The target is NADH dehydrogenase [ubiquinone] 1 alpha subcomplex assembly factor 3 from Capsaspora owczarzaki.

Target sequence: MSTASAVDVLSHQDPSNPSVLIDSFSSMGFTVNGVTYVGSMALFPRVPLLWNVKSVEELTPESLTLFHLVNPKIELLLIGTGSKIETIDPAVRQMLKEKRISLEVLDTPHAATTFNFLSQEGRLVAAALIPIAPETPASTNP

Starting antibody Fv, numbered sequentially along each chain: VH: QVQLQQSGAELVKPGASVKLSCKASGYTDTFNYMNWVRQRPEQGLEWIGWIFPASGKTQYNEKFKGKATLTTDTSSSTAYMQLSRLTSEDSAVYFCARMELFQGFDYWGQGTLVTVSA VL: DIVMTQSPATLSVTPGDRVSLSCRASQSIYSMLHWYQQKSHESPRLLIKYADQLESGIPSRFSGSGSGSDFTLSINSVEPEDVGVYYCQNNPNMKVTFGAGTKLELK

Structure prediction before any mutation:
Amino acid sequence: MSTASAVDVLSHQDPSNPSVLIDSFSSMGFTVNGVTYVGSMALFPRVPLLWNVKSVEELTPESLTLFHLVNPKIELLLIGTGSKIETIDPAVRQMLKEKRISLEVLDTPHAATTFNFLSQEGRLVAAALIPIAPETPASTNP
Amino acid sequence: QVQLQQSGAELVKPGASVKLSCKASGYTDTFNYMNWVRQRPEQGLEWIGWIFPASGKTQYNEKFKGKATLTTDTSSSTAYMQLSRLTSEDSAVYFCARMELFQGFDYWGQGTLVTVSA
Amino acid sequence: DIVMTQSPATLSVTPGDRVSLSCRASQSIYSMLHWYQQKSHESPRLLIKYADQLESGIPSRFSGSGSGSDFTLSINSVEPEDVGVYYCQNNPNMKVTFGAGTKLELK
Repeated sequence: MSTASAVDVLSHQDPSNPSVLIDSFSSMGFTVNGVTYVGSMALFPRVPLLWNVKSVEELTPESLTLFHLVNPKIELLLIGTGSKIETIDPAVRQMLKEKRISLEVLDTPHAATTFNFLSQEGRLVAAALIPIAPETPASTNP
Repeated sequence: QVQLQQSGAELVKPGASVKLSCKASGYTDTFNYMNWVRQRPEQGLEWIGWIFPASGKTQYNEKFKGKATLTTDTSSSTAYMQLSRLTSEDSAVYFCARMELFQGFDYWGQGTLVTVSA
Repeated sequence: DIVMTQSPATLSVTPGDRVSLSCRASQSIYSMLHWYQQKSHESPRLLIKYADQLESGIPSRFSGSGSGSDFTLSINSVEPEDVGVYYCQNNPNMKVTFGAGTKLELK
């Protein structure tokens, strides 16, 4: 196994409250700062949380309430919709616009890497991530 | 309305350096990355690198490390690319292009022709 | 590094034809695939982002599909103005890669 992970010497230098870093992902969930979590996640710069949204259909303005109530206010929410970018409820976009939170909807792998990148730059970014799909057997339709 | 205006064509001798510019107007977002792309005659698009103006952070295609240097002047909303140790293989059109949060390149400059001639 | 392979290299068409252009990635890039059109003596223009999202101002005859490693740009009824070179692009891990392009020309 490679140990090529870079040490982020330009971070805030706060060892008692390290920045959240997504190490890996799978169909089961995410490994964050060496800890494996099962299911969807809500990630903030200093806090990883489990998130009770299993699919895009459950993604509503109410399901995202925490993201506009946290302090300090986030400037960008990344939503990872799984293996593919999925259309989300337009009401979600409108709510975030009213709260002055920028939104980017991505596949979950890209959302995860973008979160790590922007968080390393000290940006107030959050991520709402649904795990990728398991490998699907070949589809047979009549 | 975002517009990218590039500097004029350059005719230079081998071994020289040239500094190209790309001035942005109509700025609307703090997550903009300025990319540079080379297109040699009758060939495809080659990504050179990007610069994030807010921090000066850059990323380069490995092929262009040592050849290209990206900088910005935030007071004039201008991105620069210096090309060094030019050879005839560097004769090309060079584009700047905006990328917002790693989306596609939604705005492109008009291109700058660089001709390296002995 | 991810290699983007476009095929065919050149496609000769008659106006009104339905055409498809292929782009394959050397490994899964999920939905992170963008399409561009470049007409002669012009800058490239973004047509489709994230595999299937049509950019504002692009005619509806253009569409994109695919995910993972296989992607398709479709033109359901080619117009003479569609002549040009079409490029696919991805940007995983903030590194940008273009395909070699497919030249669309009239017969």

All structures and binding effects here are computed estimates, untested by experiment.

## Mutant 1

Classify the effect of heavy-chain K57I with light-chain N93H on binding: increased, decreased or unchanged?

Prediction: Greatly decreased. In the starting design, heavy-chain Lys57 in CDR-H2 lies against target Phe117 and forms a salt bridge with Glu121, while light-chain Asn93 in CDR-L3 only grazes target Thr113. Isoleucine cannot supply that charge, a plausible cost, but the mutant has no reliable modeled pose and neither change is isolated.

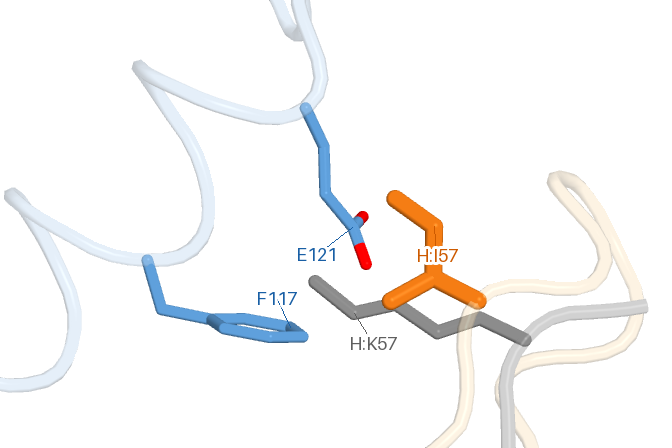
Heavy-chain K57I near target Phe117 and Glu121, with the old side chain gray, the new one orange and target residues blue. Throughout, dashed lines are the polar contacts of just the one model drawn; the text goes by what most predictions agree on, which may be fewer bonds.

## Mutant 2

In a word or two, what is the binding consequence of heavy-chain Q103Y with light-chain Y30W and Y50F?

Prediction: Steep decline. Heavy-chain Gln103 and light-chain Tyr50 both hydrogen-bond to target Glu104 in the starting design, and light-chain Tyr30 rests on target Ser83, Asp107 and Pro109. The mutant cannot be placed with confidence. Removing the amide and hydroxyl that serve Glu104 may be the problem.

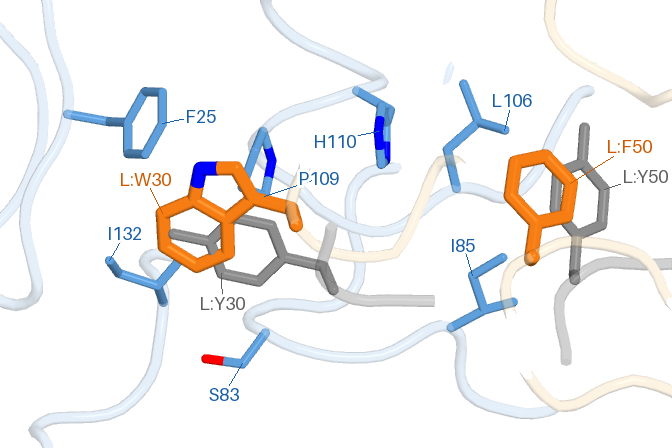
Light-chain Y30W and Y50F with target Ser83, Ile85, Leu106 and Pro109.

## Mutant 3

How does heavy-chain F102D with light-chain Y50E change binding?

Prediction: It erodes binding severely. Heavy-chain Phe102 in CDR-H3 only brushes target His110 and Thr114, but light-chain Tyr50 in CDR-L2 covers target Ile85 and Leu106. No dependable pose emerges. Glutamate probably suits those nonpolar residues poorly, and either new acid could repel target Glu104.

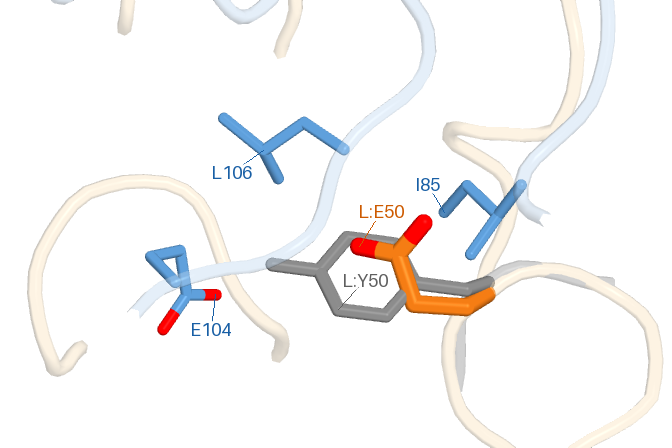
Light-chain Y50E, laid onto the earlier design's pose, with target Ile85, Glu104 and Leu106.

## Mutant 4

Is it true, as my colleague thinks, that heavy-chain F102L with light-chain Y50D binds more poorly than the running best?

Prediction: Yes, far more poorly, and its placement is uncertain. Leucine keeps heavy-chain position 102 nonpolar, while aspartate removes the light-chain ring and puts negative charge near target Glu104. Light-chain Tyr50 may need both ring and hydroxyl, although every replacement has come with other changes.

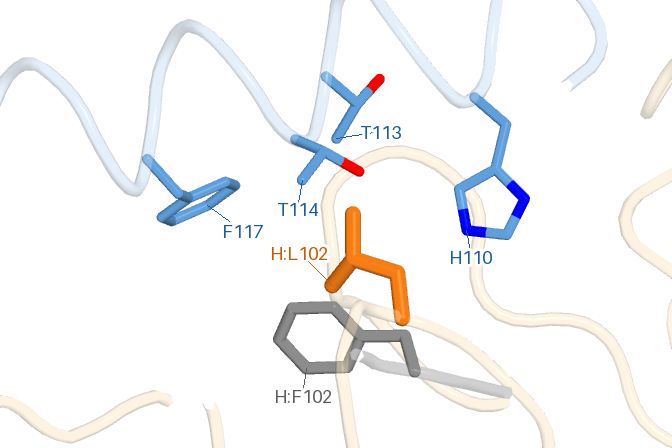
Heavy-chain F102L with target His110, Thr113, Thr114 and Phe117.

## Mutant 5

Should I expect heavy-chain K57Y with light-chain Y30I and N93A to leave binding intact, or change it?

Prediction: Change it, much for the worse. The salt bridge from heavy-chain Lys57 to target Glu121 is again impossible, and light-chain position 30 loses the ring that lies on target Pro109. Either could matter, but without a trustworthy pose the cause stays open. The starting design remains the running best.

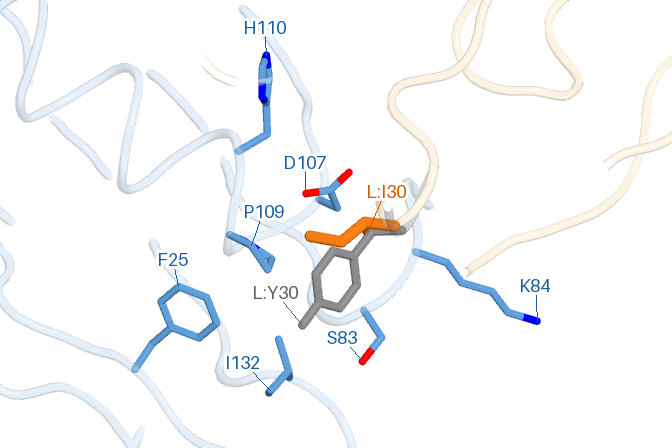
Light-chain Y30I, laid onto the earlier design's pose, with target Ser83, Asp107 and Pro109.

## Mutant 6

Briefly: heavy-chain F102T and binding?

Prediction: Improves it greatly, making this the running best. Phenylalanine skims target His110 and Thr114, whereas threonine skims Glu104 and Leu106. Light-chain Asn93 gains contact with target Phe117, and light-chain Ser31 loses its backbone hydrogen bond to Asp107. These contacts hardly explain so large a gain; perhaps a small, uncharged side chain lets CDR-H3 settle better.

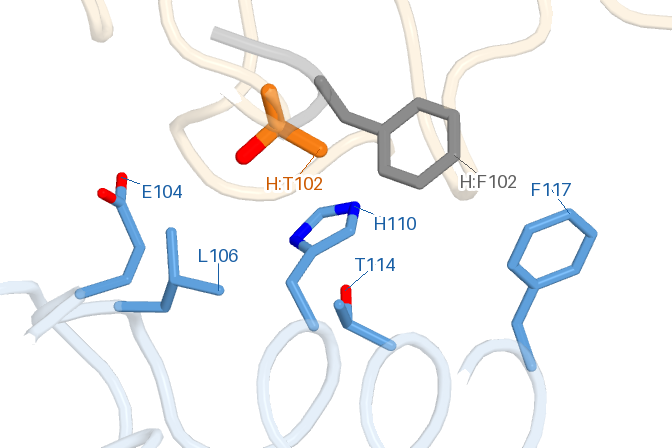
Heavy-chain F102T with target Glu104, Leu106, His110 and Thr114.

## Mutant 7

Does light-chain P92L leave binding increased, decreased or unchanged?

Prediction: Sharply decreased. Light-chain Pro92 in CDR-L3 makes only glancing contact with target His110, and the mutant yields no credible pose. Lost contact seems an unlikely cause. Leucine may not fit among the present neighboring side chains.

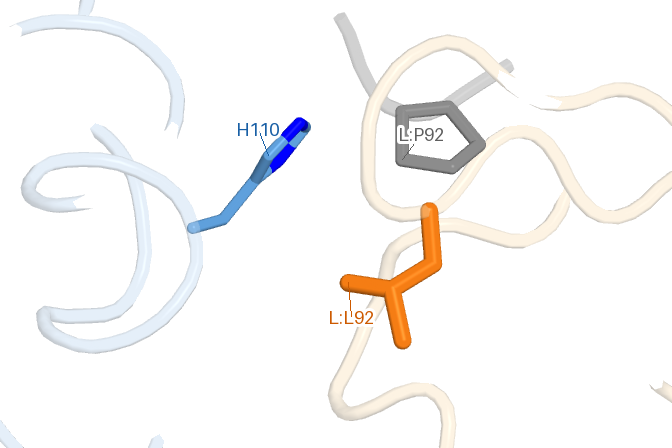
Light-chain P92L beside target His110.

## Mutant 8

In a word or two, what follows for binding from heavy-chain F31L and L101I with light-chain S31L?

Prediction: Major decline. In the running best, heavy-chain Phe31 meets target Glu75, Leu76 and Arg123, heavy-chain Leu101 meets Leu76 and Glu104, and light-chain Ser31 sits against Ile85. The mutant's position is unresolved. Losing a ring, moving a branch point or enlarging a serine could each spoil a close fit.

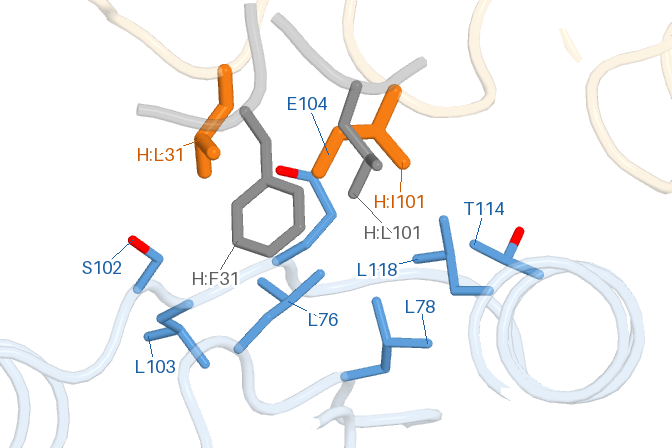
Heavy-chain F31L and L101I with target Leu76, Glu104 and Leu118.

## Mutant 9

Explain how light-chain Y30W changes binding.

Prediction: It leaves binding about as is, so the change is not kept. Tryptophan in CDR-L1 retains tyrosine's contacts with target Asp107, Pro109 and His110 and also reaches Ser83 and Ile132. Light-chain Ser31 regains its backbone bond to Asp107. The site apparently accepts a larger ring without rewarding it, which points to the other changes in mutant 2.

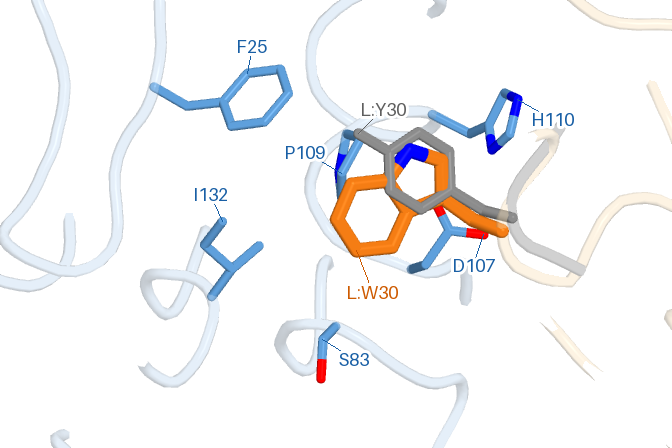
Light-chain Y30W with target Ser83, Asp107, Pro109, His110 and Ile132.

## Mutant 10

My colleague thinks heavy-chain F52Y with light-chain E55Q and M94F binds more poorly than the running best. Is that so?

Prediction: No, it binds more strongly and becomes the running best. Heavy-chain Tyr52 keeps phenylalanine's contact with target Arg123 and adds a hydrogen bond to it. Light-chain Phe94 covers target Thr114 as well as the Phe117 that methionine touches, while light-chain position 55 has no steady contact either way. Light-chain Ser31 recovers its backbone bond to Asp107, and Asn93 leaves Phe117. The added hydroxyl and ring are both plausible contributors.

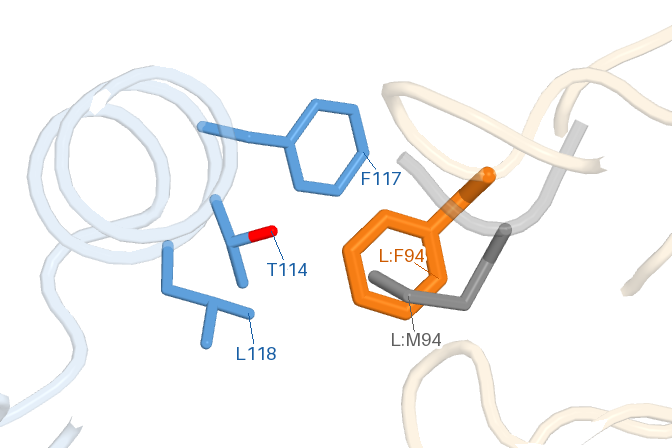
Light-chain M94F with target Thr114, Phe117 and Leu118.

## Mutant 11

Will heavy-chain T102K with light-chain S31M and F94D leave binding intact, or change it?

Prediction: Change it, far for the worse, with no convincing pose. Aspartate replaces the light-chain ring on target Thr114 and Phe117, methionine may crowd light-chain Ser31's place by Ile85 and Asp107, and a long, charged lysine replaces the heavy-chain threonine near Leu106. Any of these could be responsible.

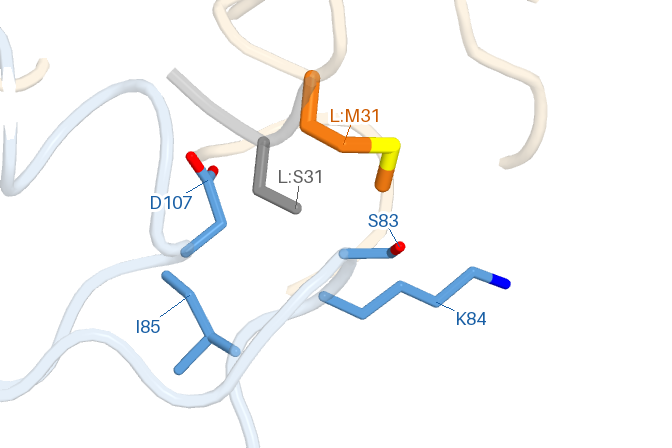
Light-chain S31M with target Ser83, Lys84, Ile85 and Asp107.

## Mutant 12

Briefly: heavy-chain Y33M with light-chain Y30F, and binding?

Prediction: Little effect, so neither change is kept. Heavy-chain Tyr33 hydrogen-bonds to target Glu121 and Arg123, whereas methionine leans on Phe117. Possibly compensating, heavy-chain Tyr52 gains contact with Phe117 and Glu121, and Ser55 hydrogen-bonds to Glu121. Light-chain Phe30 keeps tyrosine's contacts and adds target Ser83, suggesting that its hydroxyl is dispensable.

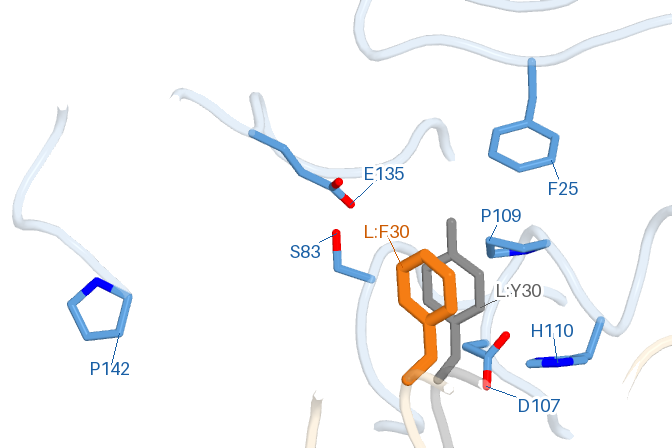
Light-chain Y30F with target Ser83, Asp107, Pro109 and His110.

## Mutant 13

Classify binding with light-chain I29V, M32G and P92L: increased, decreased or unchanged?

Prediction: Increased, and all three changes carry forward. Light-chain Met32 gives up its packing against target His110, and Leu92 now makes firm contact there. Val29 and Gly32 only graze target Asp107 and His110. Since P92L alone fares badly, the smaller CDR-L1 residues may make room for leucine. Heavy-chain Tyr52 gains target Phe117 and Glu121, and Ser55 bonds to Glu121, while heavy-chain Lys57 loses its salt bridge and light-chain Tyr30 leaves His110. That bridge therefore seems not to be essential.

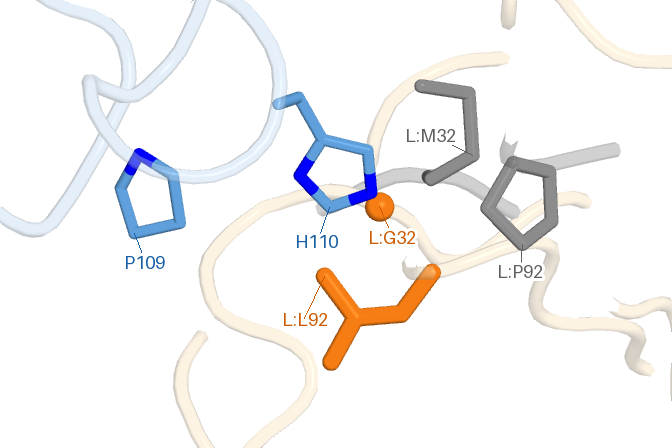
Light-chain M32G and P92L with target Pro109 and His110.

## Mutant 14

In a word or two, what is the binding consequence of heavy-chain T30P?

Prediction: Essentially none, and threonine stays. Heavy-chain Thr30 in CDR-H1 hydrogen-bonds to target Arg123 through backbone and side chain, whereas proline simply rests against it. Heavy-chain Phe31 also loses contact with Arg123, and Tyr52 loses its hydrogen bond there. These bonds may contribute little, or proline's rigidity may offset their loss.

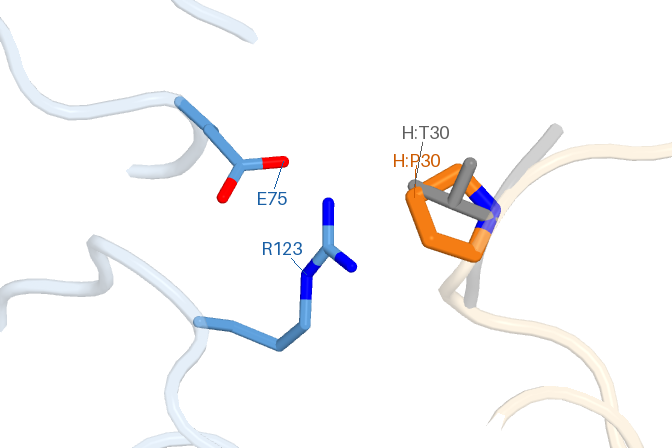
Heavy-chain T30P with target Glu75 and Arg123.

## Mutant 15

How does heavy-chain F31Y with heavy-chain Q103R change binding?

Prediction: It boosts binding, and both changes are kept. Tyr31 preserves the ring's contacts with target Glu75, Leu76, Leu118 and Arg123 and adds a hydrogen bond to Glu75. Arg103 replaces glutamine's hydrogen bond to target Glu104 with a salt bridge. Heavy-chain Lys57 regains its bridge to Glu121 and light-chain Asn91 bonds to His110, though heavy-chain Leu101 leaves Leu76. Better partners for the target's acids probably help, but neither change is tested alone.

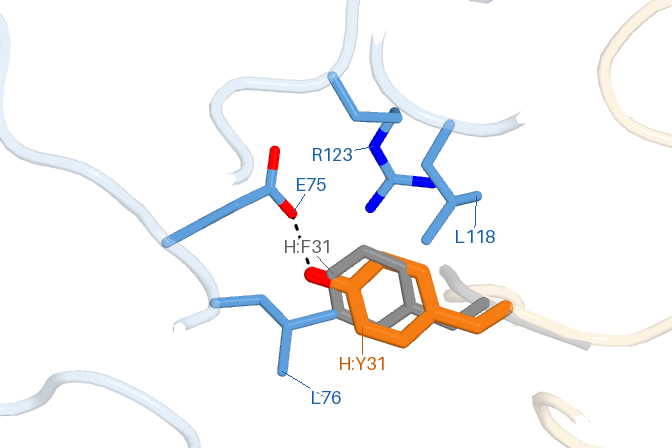
Heavy-chain F31Y with target Glu75, Leu76, Leu118 and Arg123.

## What the target wants

Mutant 15 is the overall best, with a confidently modeled interface and predicted binding far better than the start. It carries heavy-chain F31Y, F52Y, F102T and Q103R, and light-chain I29V, M32G, E55Q, P92L and M94F.

Final sequence: VH: QVQLQQSGAELVKPGASVKLSCKASGYTDTYNYMNWVRQRPEQGLEWIGWIYPASGKTQYNEKFKGKATLTTDTSSSTAYMQLSRLTSEDSAVYFCARMELTRGFDYWGQGTLVTVSA VL: DIVMTQSPATLSVTPGDRVSLSCRASQSVYSGLHWYQQKSHESPRLLIKYADQLQSGIPSRFSGSGSGSDFTLSINSVEPEDVGVYYCQNNLNFKVTFGAGTKLELK

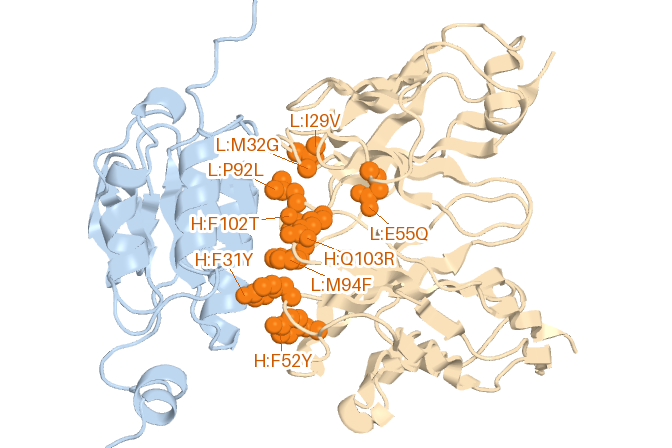
The final complex, with the target pale blue, the binder pale orange and side chains that differ from the start as orange spheres.

The predictions favor aromatic cover for the target's nonpolar patches: heavy-chain Tyr33, Trp50 and Tyr52 and light-chain Phe94 around Phe117, heavy-chain Tyr31 on Leu76 and Leu118, light-chain Tyr50 on Ile85 and Leu106, and any of the tested rings at light-chain position 30 on Pro109. They favor donors or positive charges facing target acids, with heavy-chain Tyr31 at Glu75, Arg103 at Glu104, and Ser55 and Lys57 at Glu121.

Small residues are favored at heavy-chain position 102, where threonine gives the clearest single gain, and at light-chain position 31, where serine fits against target Ile85 and Asp107. At target His110, light-chain Leu92 is favored only alongside Val29 and Gly32.

The predictions argue against acids at light-chain positions 50 and 94, charge at heavy-chain position 102, bulk at light-chain position 31, and replacing heavy-chain Lys57 or light-chain Tyr50, although all of these warnings come from combined changes.